# Fitting an antibody to the loops and helices of an NTF2 family protein

How can one binding surface cover greasy side chains while also pairing with exposed polar backbone? This site on a nuclear transport factor 2 (NTF2) family protein from Pseudomonadota presents both, with aromatic and aliphatic residues on its helices and peptide groups along its loops. The binder is an antibody Fv. All structures and outcomes here come from a prediction model and its rating of the interface, with nothing measured in the lab.

Target sequence: MSNTTTAVDLLRRSLDRFLAKDMKGWTDLCAEDIVAEFPFAPPGSPTRIEGRPALYDYLRNYPEAIDIRSLPTLRAYCTEDPNVAIAEWSASGLVVSNGNPYDMSYATFVTFRDGLIVNYREYWNPQVFLKAMGAAGF

Starting design: VH: EVQLVQSGAEVKKPGASVKVSCKASGYLSYFAWIHWVRQAPGQGLEWIGGILYNFWTAVYRRKFQGRVTMTADTSTSTVYMELSSLRSEDTAVYYCARRGRRGRFGVWGQGTLVTVSS VL: DVQVTQSPSSLSASVGDRVTITCRSSQSIYNENWGYTFSWYLHKPGKAPQLLIYEASKRASGVPDRFSGSGSGTDFTLTISSLQPEDFATYYCMQAGSSTSTFGQGTKVEIK

Structure prediction before any mutation:
């Protein structure tokens, strides 16, 4: 049984919990000292979050802001490191405050160790996010 | 359970600027919108604009574009509205409010009176 | 660019009266999942506005049963079935757009 299969399986489980709006369950897949990174986050929003409690505080109200209804696409990739998986995936839903459609594509780099996520790096288009939220200047 | 507490009354001369603060006590979502509404004496409520709190991105009513700036300090859970080139018709009570689900304003600050007089 | 016209601008009424206030929006804003983003507020001098009705017809928490909202499309109504002493105030409707808000001009309800 290879770590590559386990890494992709854990990545798919994390997406299932995200779709189920189970943010506590999502962070339970993470190591206590997880580092999450959002390099394209717009100014004012965190580009790096350290630790499971801080990550949960960041994510716990996400479903109250964006009602994700489906994850239309997922393409997962193995890497030379069996503990690192990459995914291109998308989410579709509605912004809760205004009813605008939310359609986002993601690139995610996940590092696993001992069945837990120790690093999570996620790229998403901040202009798409801000426009969906009704920030017309983008 | 979030409460919005605004800064105190201000008296300004025409041409000056005013900066009103709105501090959230309790939890405020990373994705919250804080909007500003004013009421001049004898007038109705007038929407000014709003800021997506943690993303420092604002939308302004066209009437106020060029004169209003909204900013946030997430370390103190505070939003600011600055209105420049003040005129006597800018005399009003200024309210901050959280714009919640489906665009409603369920939580309001207590209001800040700004008086512009020569 | 939504315009909202509220009527009447003022009215005089006695405790116990039924009061009806109307708003007309220049365009309908309807979300297929949530319906209309239309709300009503009560405002007294020296106090913050108070949400009464949201989504055209739903009462906010703590709002008495005498307040009701109705309407669809571009026409919306607030009804106070039996006016109480604390209800003498100015009432505003508001239509929410994607990120914008448009208030009606207000209706002052005064004691007769």
């Amino acid at each position: 049984m290879s770590n590559t299969t386990t890494a992709v399986d854990l990545l798919r489980r994390s997406l299932d919990r995200f779709l189920a709006k189970d943010m506590k369950g999502w962070t339970d897949l993470c190591a206590e000292d997880i580092v999450a990174e959002f390099p394209f986050a717009p100014p004012g929003s965190p580009t790096r979050i350290e630790g499971r409690p801080a990550l949960y505080d960041y994510l716990r109200n996400y479903p109250e802001a964006i009602d994700i209804r489906s994850l239309p696409t997922l393409r997962a990739y193995c890497t030379e490191d069996p503990n690192v998986a990459i995914a291109e995936w998308s989410a579709s839903g509605l912004v809760v405050s205004n009813g605008n459609p939310y359609d986002m594509s993601y690139a995610t780099f996940v590092t696993f160790r001992d069945g837990l996520i120790v690093n999570y790096r996620e790229y998403w288009n901040p202009q798409v996010f801000l426009k969906a939220m009704g920030a017309a200047g983008f | 359970e979030v409460q919005l507490v605004q800064s105190g009354a201000e008296v300004k001369k025409p041409g000056a600027s005013v900066k009103v603060s709105c501090k959230a006590s309790g939890y405020l979502s990373y994705f919250a919108w804080i909007h500003w509404v004013r009421q001049a004496p004898g007038q109705g409520l007038e929407w000014i604009g709003g800021i997506l709190y943690n993303f420092w991105t604002a939308v302004y009513r066209r009437k106020f574009q060029g004169r209003v700036t909204m900013t946030a300090d997430t370390s103190t859970s505070t939003v600011y509205m600055e209105l420049s080139s003040l005129r006597s018709e800018d005399t009003a009570v200024y309210y901050c409010a959280r714009r919640g689900r489906r665009g409603r304003f369920g939580v309001w600050g207590q209001g800040t009176l700004v008086t512009v007089s020569s | 660019d939504v315009q909202v016209t509220q009527s009447p601008s003022s009215l005089s009424a006695s405790v116990g009266d039924r009061v009806t206030i109307t708003c007309r929006s220049s365009q309908s804003i309807y979300n297929e999942n949530w319906g209309y983003t239309f709300s009503w507020y009560l405002h007294k001098p020296g106090k913050a506005p108070q949400l009464l009705i949201y989504e055209a017809s739903k009462r906010a928490s703590g709002v008495p049963d005498r307040f009701s909202g109705s309407g669809s499309g571009t026409d919306f109504t607030l009804t106070i079935s039996s006016l109480q002493p604390e209800d003498f105030a100015t009432y505003y409707c508001m239509q929410a757009g994607s990120s914008t808000s448009t208030f009606g001009q207000g209706t002052k309800v005064e004691i007769k």

Numbering is sequential along each chain. Binder residues are marked VH or VL, and unmarked residues belong to the target. Each candidate is made from, and compared with, the working design, meaning the best so far.

## CDR-H2 and CDR-H3 against the target's loops

The first candidate, VH V59->Y, is far less likely to bind, by the model. The valine only grazes G134, and with tyrosine the model cannot place the antibody reliably, so there are no new contacts to read. A large ring may simply not fit here. The starting sequence remains the working design.

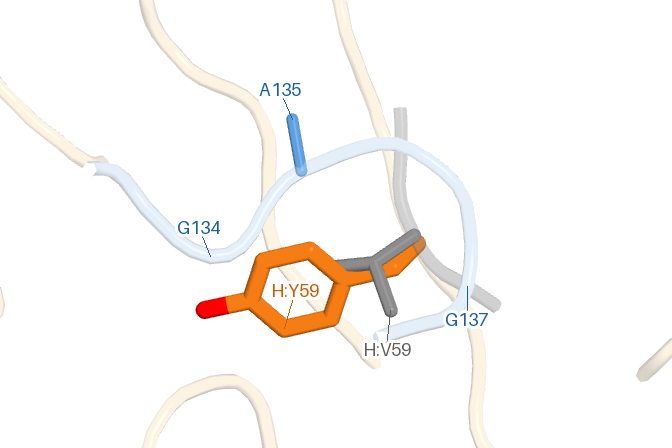
VH V59->Y near G134, A135 and G137, with the old side chain gray, the new one orange and target residues blue. These views use one predicted model apiece and draw its polar contacts as dashes; the text follows the consensus of the predictions, so the two can differ.

VH W56->R is predicted to bind better and is carried forward. Tryptophan lies against P43 and G44, whereas arginine just brushes G44. Elsewhere, VL N31 gains packing against G99, and VL W34 against L94. Local contact shrinks, so one possible reading is that removing the bulky indole lets the whole Fv settle more comfortably.

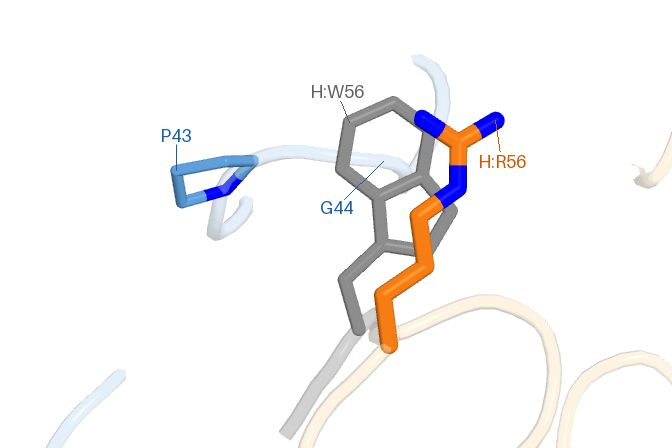
VH W56->R beside target P43 and G44.

The predicted effect of VH R102->A, in CDR-H3, is positive, and alanine joins the working design. The arginine hydrogen-bonds to V96 from backbone to backbone; alanine keeps that pairing and extends it to S97. Farther away, VH F31 gains Y58, VH L52 gains F129, VH Y30 trades P46 for D57, and VH F55 loses L130. Since the main chain makes the bonds here, a short side chain probably eases its approach.

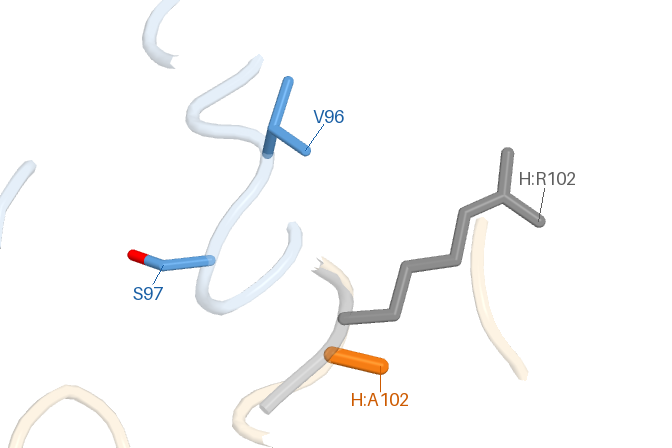
VH R102->A with target V96 and S97.

Back in CDR-H2, VH R56->Y makes essentially no difference by the score. In the current working design, arginine rests against G44 and hydrogen-bonds to its backbone. Tyrosine keeps the contact without the bond, while VH N54 loses P46 and VH F55 loses W124. Neither the charge nor that bond seems essential, which suggests that the earlier gain comes from shedding tryptophan. Arginine stays.

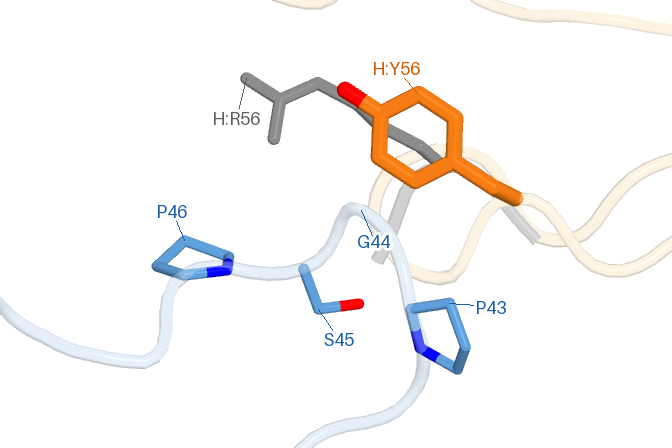
VH R56->Y along the target loop from P43 to P46.

## CDR-H1 and CDR-L1

VH Y30->L is expected to hurt. Tyrosine spans D57 and Y58 on a target helix, but leucine reaches only Y58. Other contacts slip too: VH F31 loses Y58, VH L52 loses F129 and VH N54 loses P46, although VH F55 gains L130. The longer, flat ring may both cover the helix and brace neighboring binder residues. Tyrosine is retained.

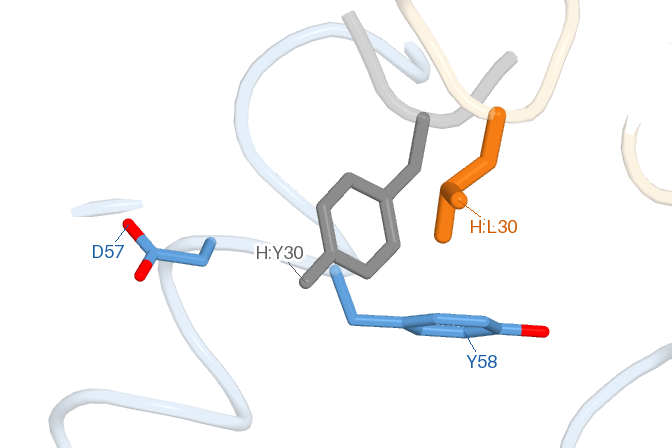
VH Y30->L next to target D57 and Y58.

With VL T37->L, the candidate is superior by the score and becomes the working design. Threonine has no lasting contact with the target, while leucine reaches N98. Even a polar residue such as asparagine offers a methylene and an amide face to lean against, and leucine's extra length plausibly takes advantage of that surface.

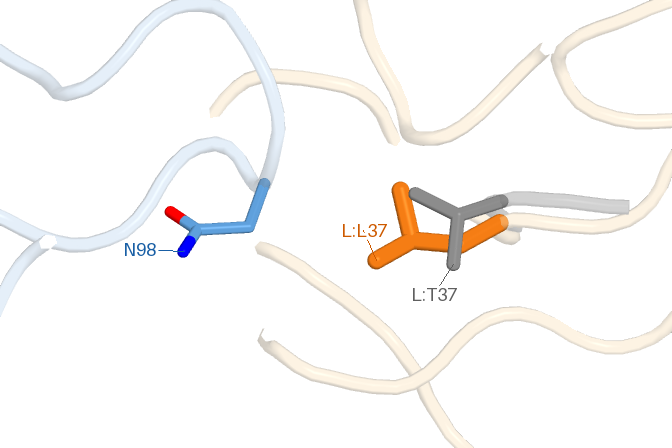
VL T37->L and target N98.

## The VH loops around F129, S97 and M133

VH F55->I is predicted to bind about as well as the working design. Phenylalanine touches P42, S45, W124 and F129; isoleucine keeps P42 and F129, and VH R56 loses its packing against G44. An aromatic ring appears dispensable in this largely nonpolar patch, but with no gain, phenylalanine stays.

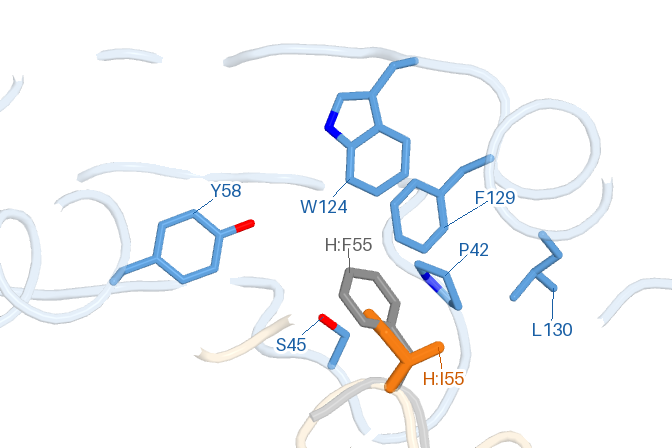
VH F55->I among target P42, S45, W124 and F129.

By the model, VH G100->I is less likely to bind, and it is set aside. Glycine skims V96 and S97, and isoleucine skims only S97, so the added bulk buys no real packing. Elsewhere, VH Y27 and VH Y30 gain hydrogen bonds to N61 and S45, respectively, VH W33 shifts from M133 to G134, and packing against R60 and G44 is lost. These mixed changes give no clear cause, though a branched residue may restrict the shape of CDR-H3.

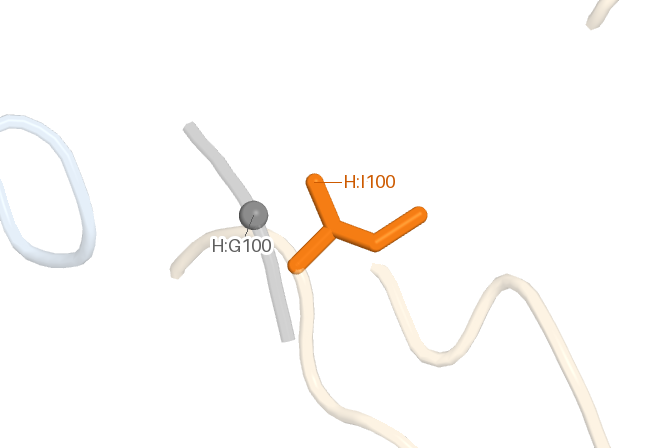
VH G100->I, with no target residue near enough to be drawn.

For VH W33->A, the predicted effect is strongly negative. Tryptophan covers M133 and A135, whereas alanine meets only F138. The loss spreads to the other chain: VL S98 gives up its hydrogen bonds to N98 and N100, and VL S99 its bond to the G134 backbone. New contacts from VH F55 to L130 and VH V59 to F138 do not compensate. The indole, which is kept, seems to be an anchor that also holds CDR-L3 in register with the target.

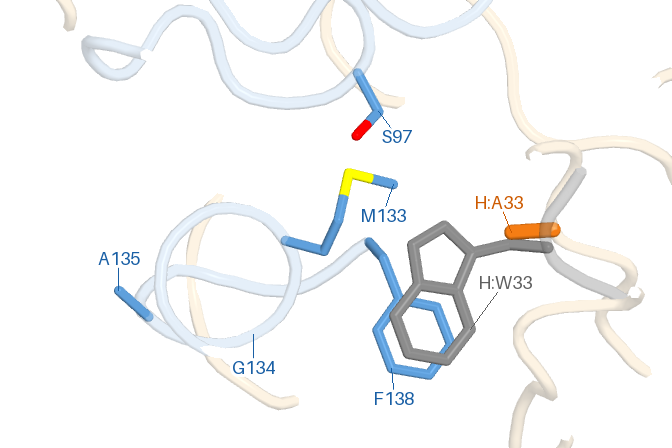
VH W33->A with target M133, G134, A135 and F138.

## CDR-H2 between the P42 loop and A135

VH F55->T comes out roughly level by the score and is not adopted. Threonine retains P42 and picks up L130, but lacks phenylalanine's contacts with S45, W124 and F129; VH R56 again loses packing against G44. As with isoleucine, a smaller uncharged residue seems sufficient, even one bearing a hydroxyl. A well-connected side chain is not necessarily an indispensable one.

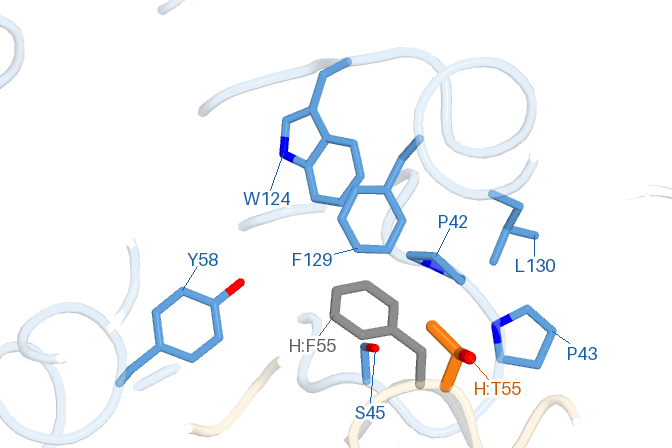
VH F55->T amid target P42, S45, W124, F129 and L130.

Next door, VH N54->G is expected to help, and it enters the working design. Asparagine makes only glancing contact with G44, S45, P46 and Y58, and glycine does much the same without Y58. Meanwhile, VH W33 gains a hydrogen bond to the M133 backbone. Glycine may relax the loop, or spare the cost of stripping water from a poorly paired amide; the local contacts do not settle which.

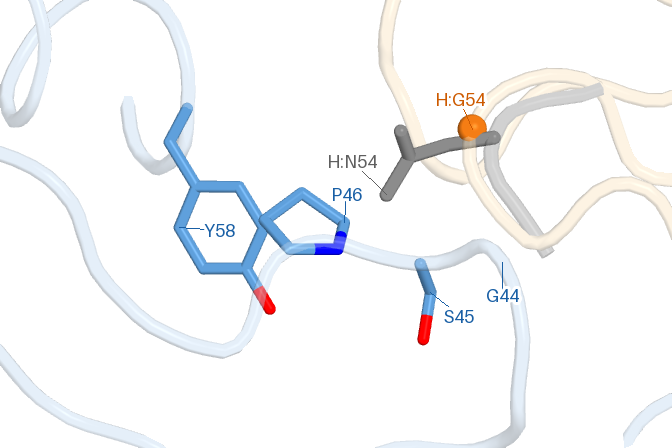
VH N54->G near target G44, S45, P46 and Y58.

The predicted effect of VH V59->I is neutral, so valine remains. Valine now sits against A135, and isoleucine does the same. An extra carbon apparently fits without adding anything. Set beside the tyrosine result, this suggests room for a modest aliphatic side chain only.

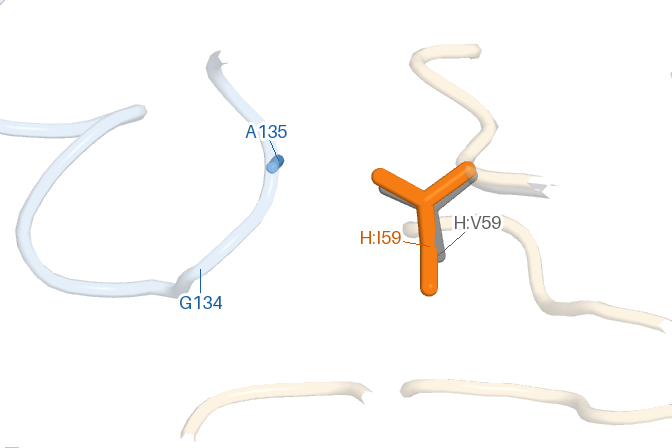
VH V59->I beside target G134 and A135.

VH F55->R is predicted to bind far worse and is dropped. Phenylalanine at this stage contacts P42, S45, Y58 and F129. Arginine hydrogen-bonds to Y58 and lies against W124 and F129, while VH F31 loses F129, VH T57 loses A135 and VH W33 loses its bond to M133. Given that threonine is tolerated, the likely trouble is a long, charged side chain in nonpolar surroundings, a cost the new hydrogen bond would not repay.

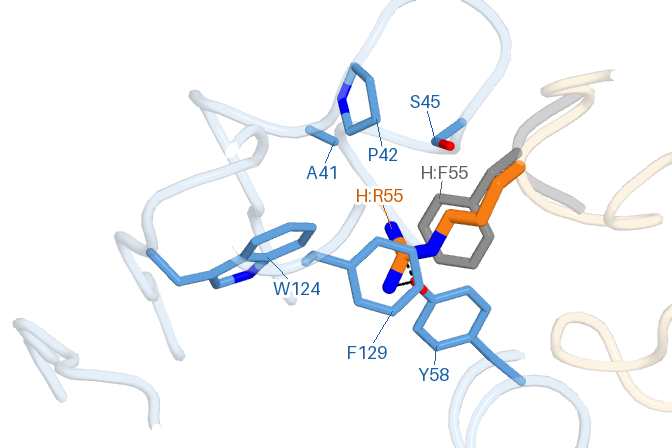
VH F55->R among target P42, Y58, W124 and F129.

By the model, VH L52->I is about equally likely to bind, and leucine is kept. Leucine bridges F129 and M133, while its isomer holds only M133. VH W33 loses its bond to M133, both it and VH T57 lose A135, and VH V59 gains F138. The contacts do not explain why these losses cost so little, though nonpolar cover of M133 may be enough here.

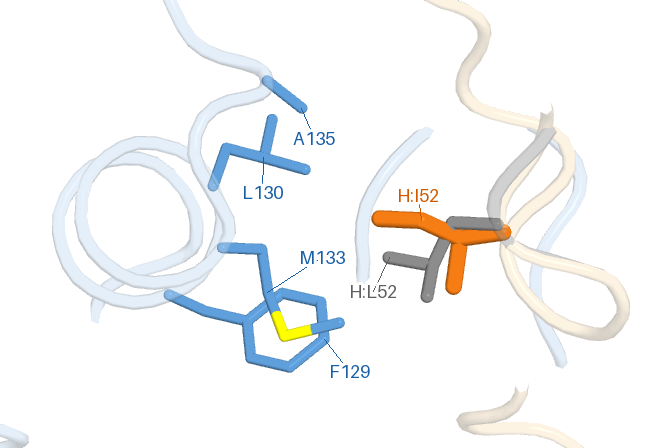
VH L52->I with target F129, L130, M133 and A135.

## The G99 loop and the W124 patch

VL N31->T is expected neither to help nor to hurt, leaving asparagine in place. Asparagine touches G99 and hydrogen-bonds to its backbone; threonine preserves only the touch. VL L37 regains N98, a contact that comes and goes between candidates. The hydrogen bond may be worth little against competing water, or the regained packing may offset its loss.

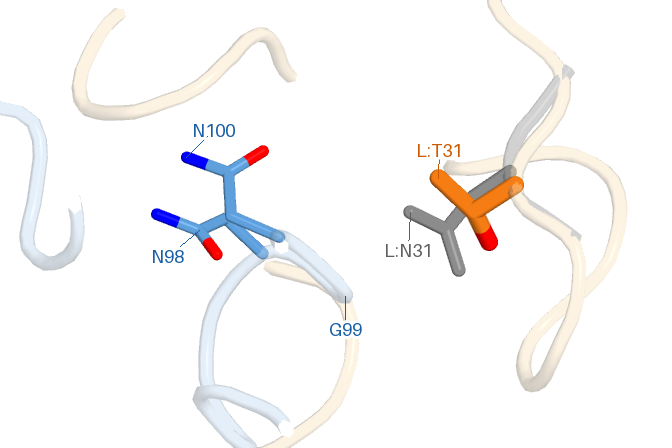
VL N31->T along target N98, G99 and N100.

VH F55->W is inferior by the score, so phenylalanine stays. Tryptophan keeps P42 and F129 and exchanges S45 and Y58 for W124, P126 and L130. VL L37 picks up N98, but VH L52 loses F129 and VH W33 loses its bond to M133. Although the larger ring touches more of the target, it probably pushes other binder residues out of position.

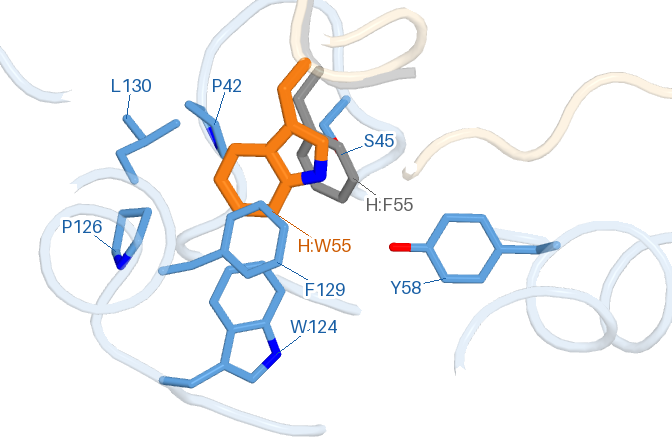
VH F55->W surrounded by target P42, W124, P126, F129 and L130.

## The whole interface

The best design in the series carries VH N54->G, VH W56->R, VH R102->A and VL T37->L. It is predicted to bind far better than the start, and its interface is modelled with confidence.

Final design: VH: EVQLVQSGAEVKKPGASVKVSCKASGYLSYFAWIHWVRQAPGQGLEWIGGILYGFRTAVYRRKFQGRVTMTADTSTSTVYMELSSLRSEDTAVYYCARRGRAGRFGVWGQGTLVTVSS VL: DVQVTQSPSSLSASVGDRVTITCRSSQSIYNENWGYLFSWYLHKPGKAPQLLIYEASKRASGVPDRFSGSGSGTDFTLTISSLQPEDFATYYCMQAGSSTSTFGQGTKVEIK

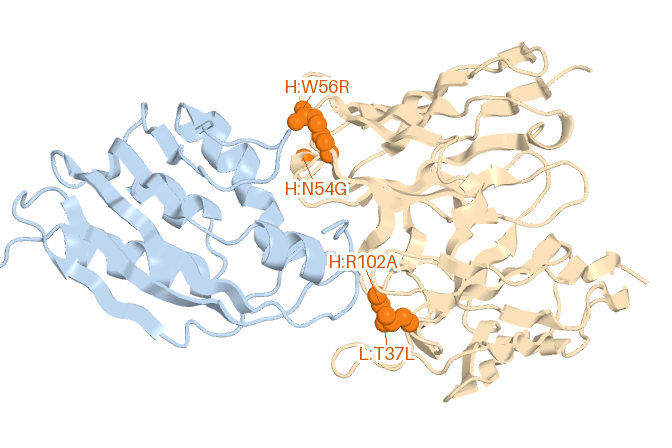
The final complex, with the target pale blue, the binder pale orange and side chains that differ from the start as orange spheres.

The predictions favor aromatic residues at particular anchors: tryptophan at VH 33, over M133 to A135, and tyrosine at VH 30, against Y58. VH F31 and VL W34 also make broad contact, though no candidate tests them. Along V96 and S97, where the pairing uses backbone, the preference is for small residues, alanine at VH 102 and glycine at VH 100. Leucine is favored over threonine at VL 37, near N98, while VL 31 accepts asparagine or threonine.

In CDR-H2, the model prefers glycine at VH 54, arginine or tyrosine at VH 56, and valine or isoleucine at VH 59, and it accepts leucine or isoleucine at VH 52. VH 55 does best with an uncharged side chain no larger than phenylalanine. The changes expected to hurt are trimming the aromatic anchors, putting arginine into the patch around F129, and adding bulk where room seems scarce: tryptophan at VH 55 or VH 56, tyrosine at VH 59 and isoleucine at VH 100.